# Nanobody variants against a pyridoxamine 5'-phosphate oxidase family protein

The target is a pyridoxamine 5'-phosphate oxidase family protein from Intrasporangiaceae.

Target sequence: MSVKVELSELGEAMGHHDYAFLVCLGEERPHVLGVRPRLDGDRLLVDRIGSTATRLVGEHRGVTFVFPPREAGDRSLLVDGTVTDIGDGELVVTPEGAVLHRPA

Starting nanobody, numbered sequentially along its chain: QLQLVESGGGLVQAGGSLRLSCTASGSADWMGWFRQGPGKEREFVAVIITSDGNTYYVDSVKGRFTISRDNAKNTLYLQMNSLKSEDTAVYYCAATRGTSSAWQYWGKGTRVTVSS

The predicted pose of the binder on its target:
């Protein structure tokens, strides 16, 4: 079940999570990599992404972050966004929506 | 409603240089180049973000290709140096506006052939 997270509360929601998976559109399957995004103002910053992820976001700017829960029974945080800048192994993502998700 | 027209393609010998141009009918937030080689899928080549001039290149062209833009003319360039036979492709100009996650606007392409 999903509960909406207002983007103004994204920083607090992220504070309950240690890391995320970045999900990019791929040719046949999503491309997924572990990341530690930072919130800077209203933007998410991601470092040290490889050439495959960078190419894919250059082709399709839409991405999703999946923050796993720290503890069993806690919710995952899912954040959809658009890549608005790319540089030197770094992405800048503008969040567009966020939810707390619990498995059905 | 954004129209993109590429030019500057042609036949060039390996090791040579070529400059592609793309004239846009209006402004865009991201502008970029893609290419499709014989028997291959279309692949990303380079992008420029118009707000700050940041660029990104696929690894195979870094150091050889330079993307740039003339803001006054809404014209995108791709300077291609040290060309190799594997650079042979139809090159497409692409652009997007706003926060669209997909590249919305595409040119019809210009052919580049690199001969040995």
């Amino acid at each position: 079940m999903s509960v909406k997270v207002e983007l103004s509360e994204l920083g607090e929601a992220m504070g309950h999570h240690d890391y995320a998976f970045l999900v990019c559109l791929g040719e046949e399957r999503p491309h997924v990599l572990g990341v530690r995004p930072r919130l800077d103002g209203d933007r998410l910053l991601v470092d040290r992404i490889g050439s495959t992820a960078t190419r894919l976001v250059g082709e399709h700017r839409g991405v999703t972050f999946v923050f796993p829960p720290r503890e069993a029974g806690d919710r995952s945080l899912l954040v959809d966004g658009t890549v608005t800048d790319i540089g030197d192994g770094e992405l800048v993502v503008t969040p567009e929506g966020a939810v707390l998700h619990r498995p059905a | 409603q954004l129209q993109l027209v590429e030019s500057g393609g042609g036949l060039v010998q390996a090791g040579g240089s070529l400059r592609l141009s793309c004239t846009a009918s209006g402004s865009a937030d991201w502008m970029g180049w893609f290419r499709q080689g014989p028997g291959k899928e279309r692949e990303f080549v380079a992008v420029i973000i118009t707000s700050d001039g940041n660029t990104y290149y696929v690894d195979s062209v870094k150091g050889r290709f330079t993307i740039s833009r003339d803001n006054a003319k809404n014209t995108l360039y791709l300077q291609m140096n040290s060309l190799k036979s594997e650079d042979t492709a139809v090159y497409y100009c692409a652009a997007t506006r706003g926060t669209s996650s997909a590249w919305q606007y595409w040119g019809k392409g210009t052919r580049v052939t690199v001969s040995s």

All structures and changes in binding described here come from prediction, not from experiment.

## The binder's loop tryptophans and CDR2

The first mutant, W30H, replaces a tryptophan in the binder's first complementarity-determining region (CDR1) with a smaller, more polar ring. What Trp30 touches is unknown, because the starting design cannot be placed reliably on the target. The mutant ranks worse than the start. Its own placement is also uncertain, so no contact explains the decline.

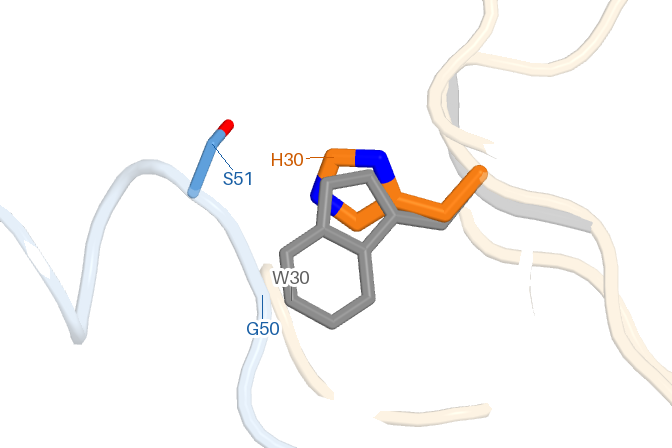
W30H near target Gly50 and Ser51, with the old binder laid onto the new pose, the old side chain gray, the new one orange and target residues blue. Here and below, any dashes link polar atoms that lie close in one sampled model; the description keeps to bonds found in a majority of the models.

W103Q exchanges a CDR3 tryptophan, likewise without known partners, for a flexible amide. This design ranks worse than the start and has no dependable binding geometry.

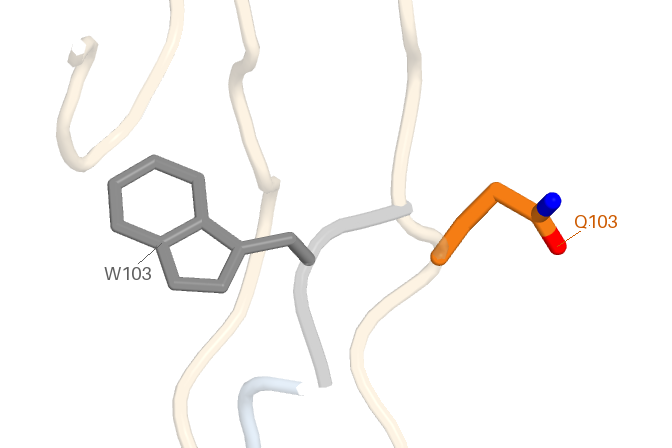
W103Q, with the old binder laid onto the new pose and no target residue near enough to draw.

In CDR2, N54F puts an aromatic ring in place of a small polar residue whose contacts are undefined. The result is a worse ranking, again without a trustworthy model of the complex.

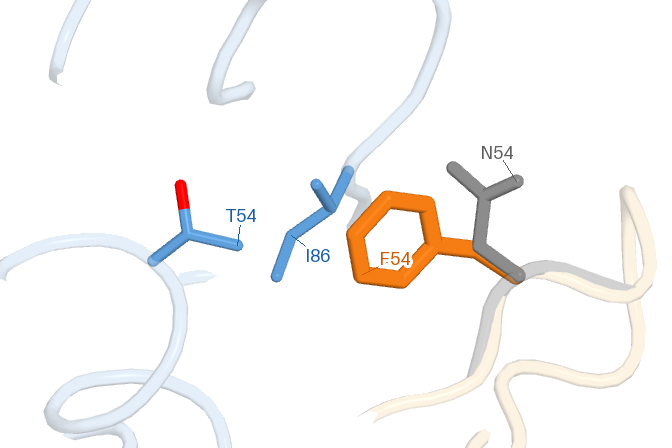
N54F near target Thr54 and Ile86, with the old binder superposed on the new pose.

I49L keeps the size and hydrophobicity of binder Ile49, which has no assigned partner, but moves its branch point. It ranks worse than the start. Side-chain shape may matter here, although the pose is too doubtful to show how.

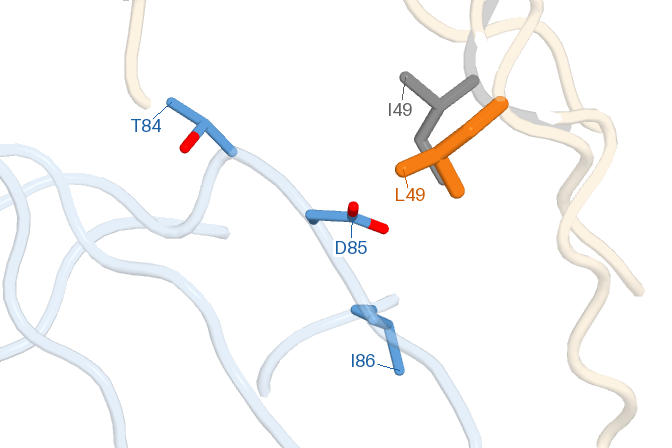
I49L beside target Thr84, Asp85 and Ile86.

D29E and W30F together lengthen an acidic side chain and shrink an aromatic one in CDR1, where the original contacts are unresolved. The pair ranks worse. The mutant's position is unsettled too, and the effects of the two mutations cannot be separated.

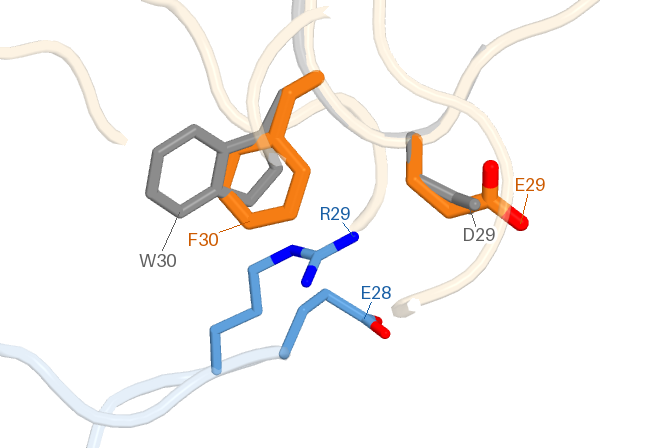
D29E and W30F near target Glu28 and Arg29, with the old binder laid onto the new pose.

W103L returns to the unplaced CDR3 tryptophan, removing its ring while keeping the position hydrophobic. The mutant ranks worse than the start and yields no reliable contacts. Since both glutamine and leucine fall short, tryptophan's size or aromatic character may be useful.

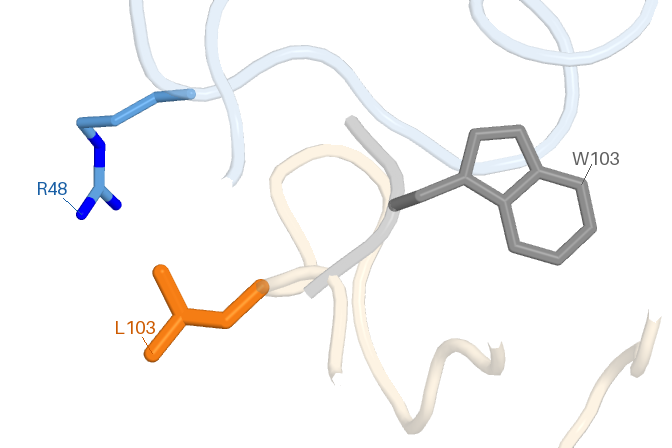
W103L near target Arg48, with the old binder superposed on the new pose.

W30Y with T99E introduces a phenol in CDR1 and a negative charge in CDR3, at positions with no established contacts. This combination ranks worse, and its uncertain pose offers no explanation. The start remains the best design so far.

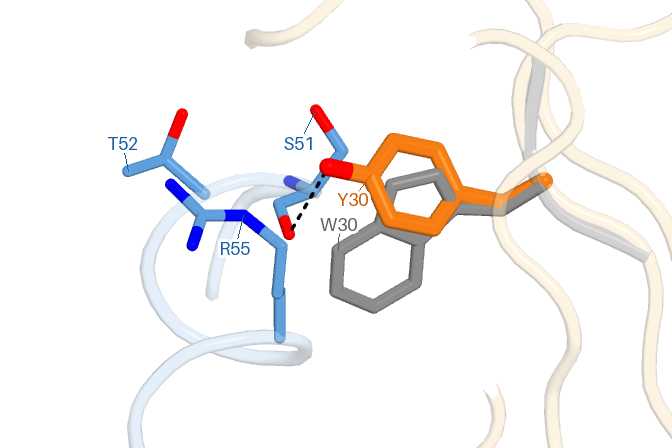
W30Y near target Ser51, Thr52 and Arg55, with the old binder laid onto the new pose.

## CDR3 and the aromatic residues outside it

T96S removes a methyl group near the base of the binder's CDR3, where the threonine's partners are unknown. The ranking is worse than that of the start, and the serine cannot be placed with confidence either.

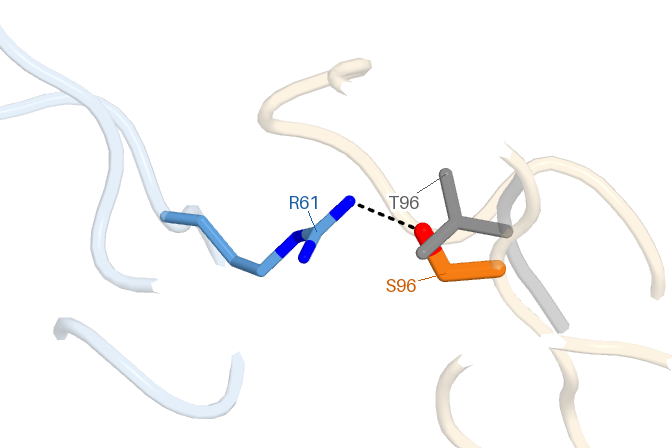
T96S beside target Arg61.

The next mutant combines W30H with S100Y, reducing one ring and adding another where neither original residue has defined contacts. It ranks worse and lacks a dependable pose. Tyr100 therefore does not make up for a histidine that is already unfavorable alone.

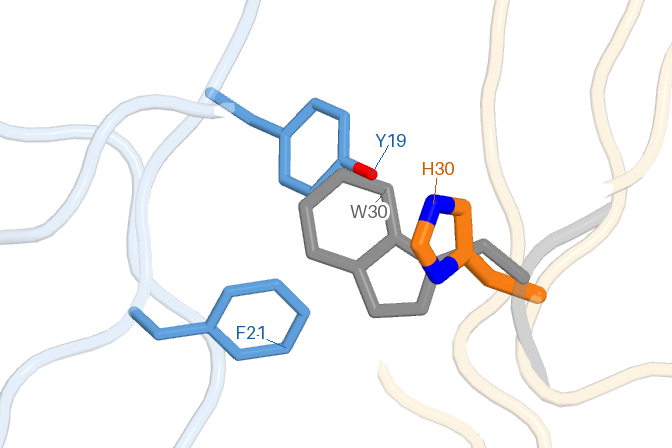
W30H near target Tyr19 and Phe21, with the old binder superposed on the new pose.

S101T adds a methyl group to a CDR3 serine whose partners are unknown. The mutant ranks far better than the start and becomes the best design so far. The complex now has a credible pose, in which binder Thr101 hydrogen-bonds to target His60, pairs backbone to backbone with Arg61, and rests against Arg61, Gly62 and Thr82. Threonine keeps the hydroxyl of serine, while its β-branch restricts the backbone and adds a little packing surface. Plausibly, this holds CDR3 in a shape that matches the target's loop.

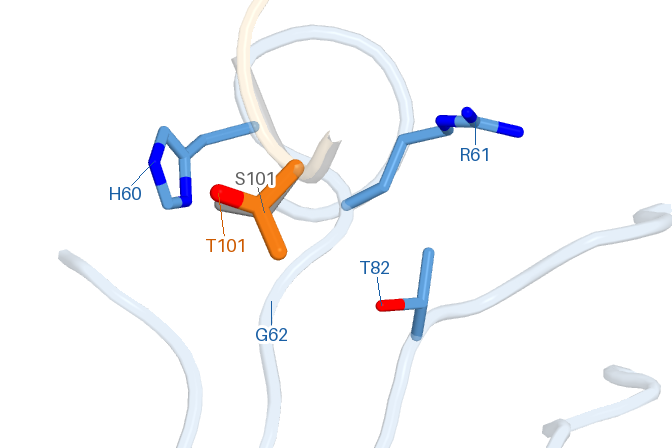
S101T among target His60, Arg61, Gly62 and Thr82.

With Thr101 carried forward, Y56N shortens a residue just beyond CDR2. Binder Tyr56 hydrogen-bonds to the backbone of target Ser51 and lies against Thr54, Arg55 and Ile86. The mutant ranks far worse, and the pose becomes unreliable again. Asparagine can form hydrogen bonds, but it probably lacks the reach and broad face with which tyrosine spans the target's helix and neighboring strand. Tyr56 is retained.

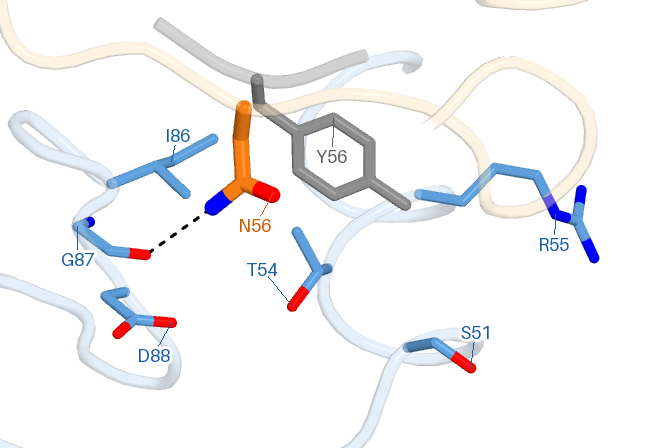
Y56N with target Ser51, Thr54, Arg55, Ile86, Gly87 and Asp88.

## CDR3 at the target's His60–Arg61 loop

R97T and A102T place threonines at two CDR3 positions on the edge of the interface. Binder Arg97 only grazes target Arg61, and Ala102 makes similarly faint contact with target His60. The double mutant ranks better, and both mutations join the best design so far.

The new residues touch the same partners just as lightly, and binder Thr101 loses its hydrogen bond to target His60, so the contacts do not explain the gain. Removing a positive charge near target Arg61 could help, as could stiffening the loop, but neither mutation is tested alone. The bond to His60 appears dispensable.

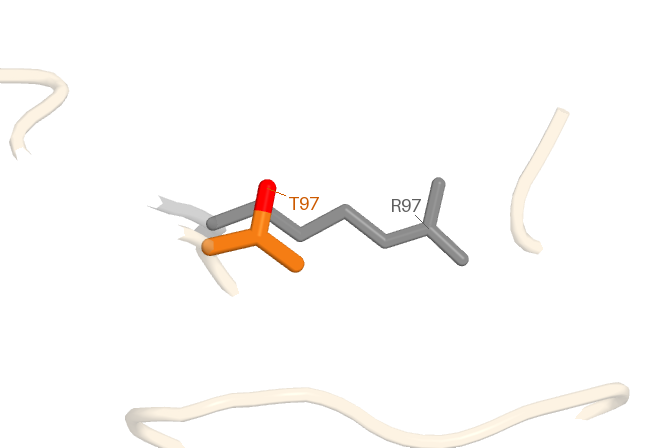
R97T, with no target residue near enough to draw.

T99H and T101L enlarge two CDR3 side chains. Binder Thr99 sits against target Thr82 and hydrogen-bonds to it through its own backbone, while Thr101 contacts target Arg61 and Gly62 and pairs with the Arg61 backbone. Together the mutations rank far worse, and neither is kept.

His99 only skims target Arg61, Thr82 and Glu96. Leu101 preserves the backbone pairing and touches target His60, Gly62 and Thr82, and binder Thr102 now leans on His60. The cost may lie in a poorly accommodated histidine or in losing the small, β-branched residue at position 101. In either case, new packing contacts do not guarantee a better design.

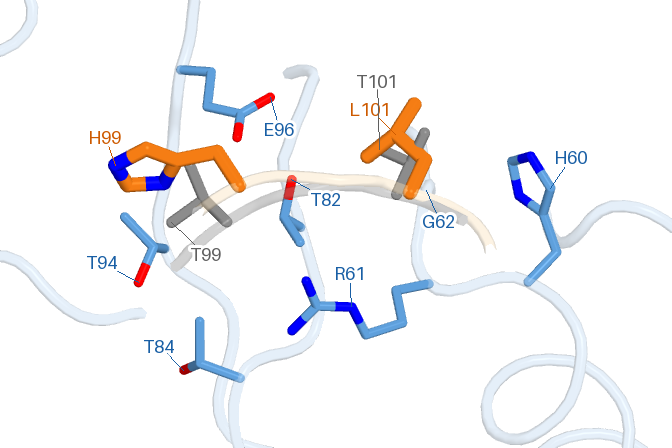
T99H and T101L with target His60, Arg61, Gly62, Thr82 and Glu96 among the residues drawn.

T96I replaces a binder threonine that scarcely reaches target Arg61 with a larger, nonpolar residue. It ranks better and is carried forward. Ile96 packs against Arg61, although binder Thr99 loses both its hydrogen bond and its packing with target Thr82. Arginine has a long aliphatic stem beneath its charged tip, and isoleucine probably offers it a better surface. This reading agrees with the worse ranking of the smaller serine in the starting background.

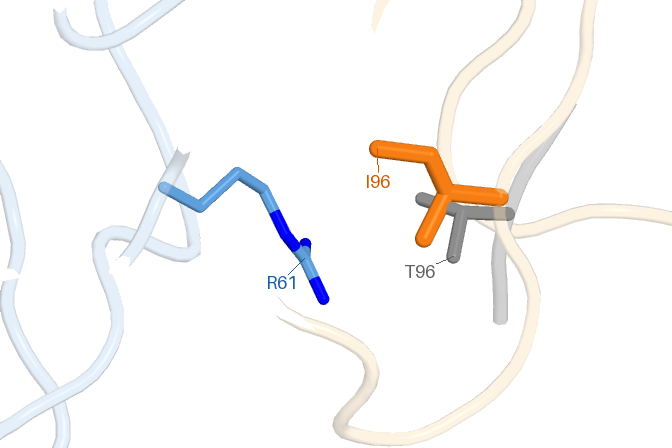
T96I beside target Arg61.

## Around the target's Asp85 and Arg61

I49V with I96R shortens one binder isoleucine and gives the other position a positive charge. Ile49 lies against target Asp85, and Ile96 against target Arg61. Compared with the best design so far, this mutant ranks far worse, and it can no longer be placed reliably. Repulsion between Arg96 and target Arg61 is a reasonable suspicion, but reduced packing by Val49 could also contribute. Both isoleucines stay.

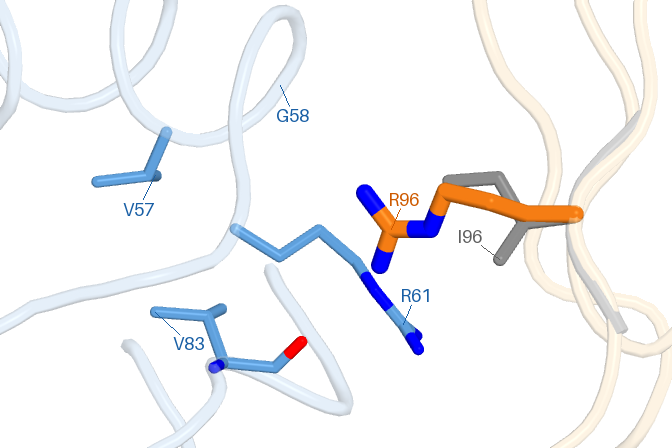
I96R near target Val57, Gly58, Arg61 and Val83, with the mutant laid onto the earlier design's pose.

D52S neutralizes a CDR2 aspartate that sits close to the like charge of target Asp85. The ranking is essentially unchanged, and the mutation is not adopted. Ser52 hydrogen-bonds to Asp85, and binder Asn54 gains a hydrogen bond to the backbone of target Ile86. These apparently favorable contacts leave the neutral result unexplained, though water may screen the original repulsion and compete with the new bonds.

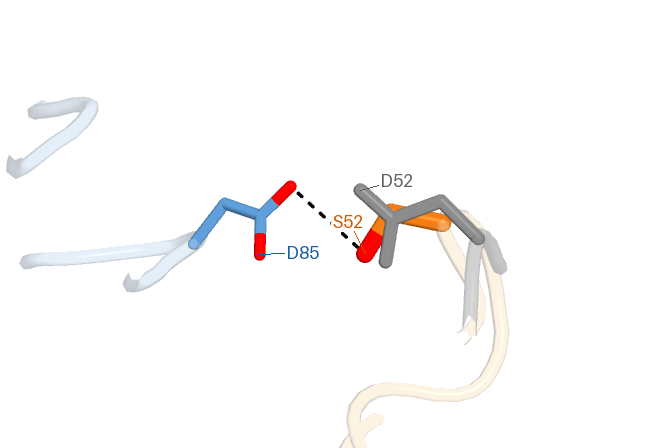
D52S beside target Asp85.

## The interface as a whole

The best design overall carries T96I, R97T, S101T and A102T. It ranks far better than the start, and its interface is predicted with confidence.

Final sequence: QLQLVESGGGLVQAGGSLRLSCTASGSADWMGWFRQGPGKEREFVAVIITSDGNTYYVDSVKGRFTISRDNAKNTLYLQMNSLKSEDTAVYYCAAITGTSTTWQYWGKGTRVTVSS

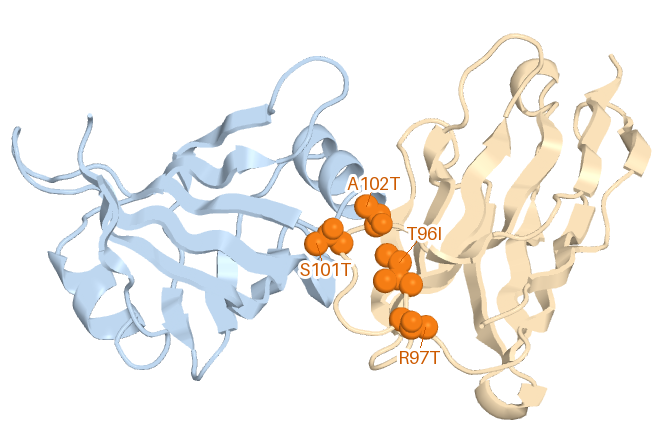
The final complex, with the target pale blue, the binder pale orange and side chains that differ from the start shown as orange spheres.

The predictions favor a binder whose CDR3 fits closely around target Arg61. The backbones of binder Gly98, Ser100 and Thr101 hydrogen-bond to this residue, and Ile96 packs against it. The clearest single-mutation gains support a small, β-branched threonine at position 101 and a hydrophobic isoleucine at position 96. Threonines at 97 and 102 are supported only as a pair.

Large aromatic residues carry much of the remaining modelled interface. Binder Tyr56 bridges the target's helix and Ile86 while bonding to the Ser51 backbone. Binder Trp30 covers target Gly58, Arg61, Val83 and Thr84 and bonds to the Thr84 backbone, and binder Trp103 rests on target Glu59 and bonds to the Gly58 backbone. These positions seem to call for a ring that also offers a hydrogen bond, although the tryptophans are varied only in the uncertain starting background. Binder Phe44 and Val58 add packing along the helix but are untested.

Facing target Asp85, the predictions prefer isoleucine to leucine at binder position 49 and a hydrogen-bonding asparagine to phenylalanine at 54, while position 52 accepts aspartate or serine. They argue against shrinking Trp30, Tyr56 or Trp103. With less certainty, because the evidence comes from double mutants, they also disfavor bulkier residues at 99 and 101 and a positive charge at 96, next to the target's Arg61.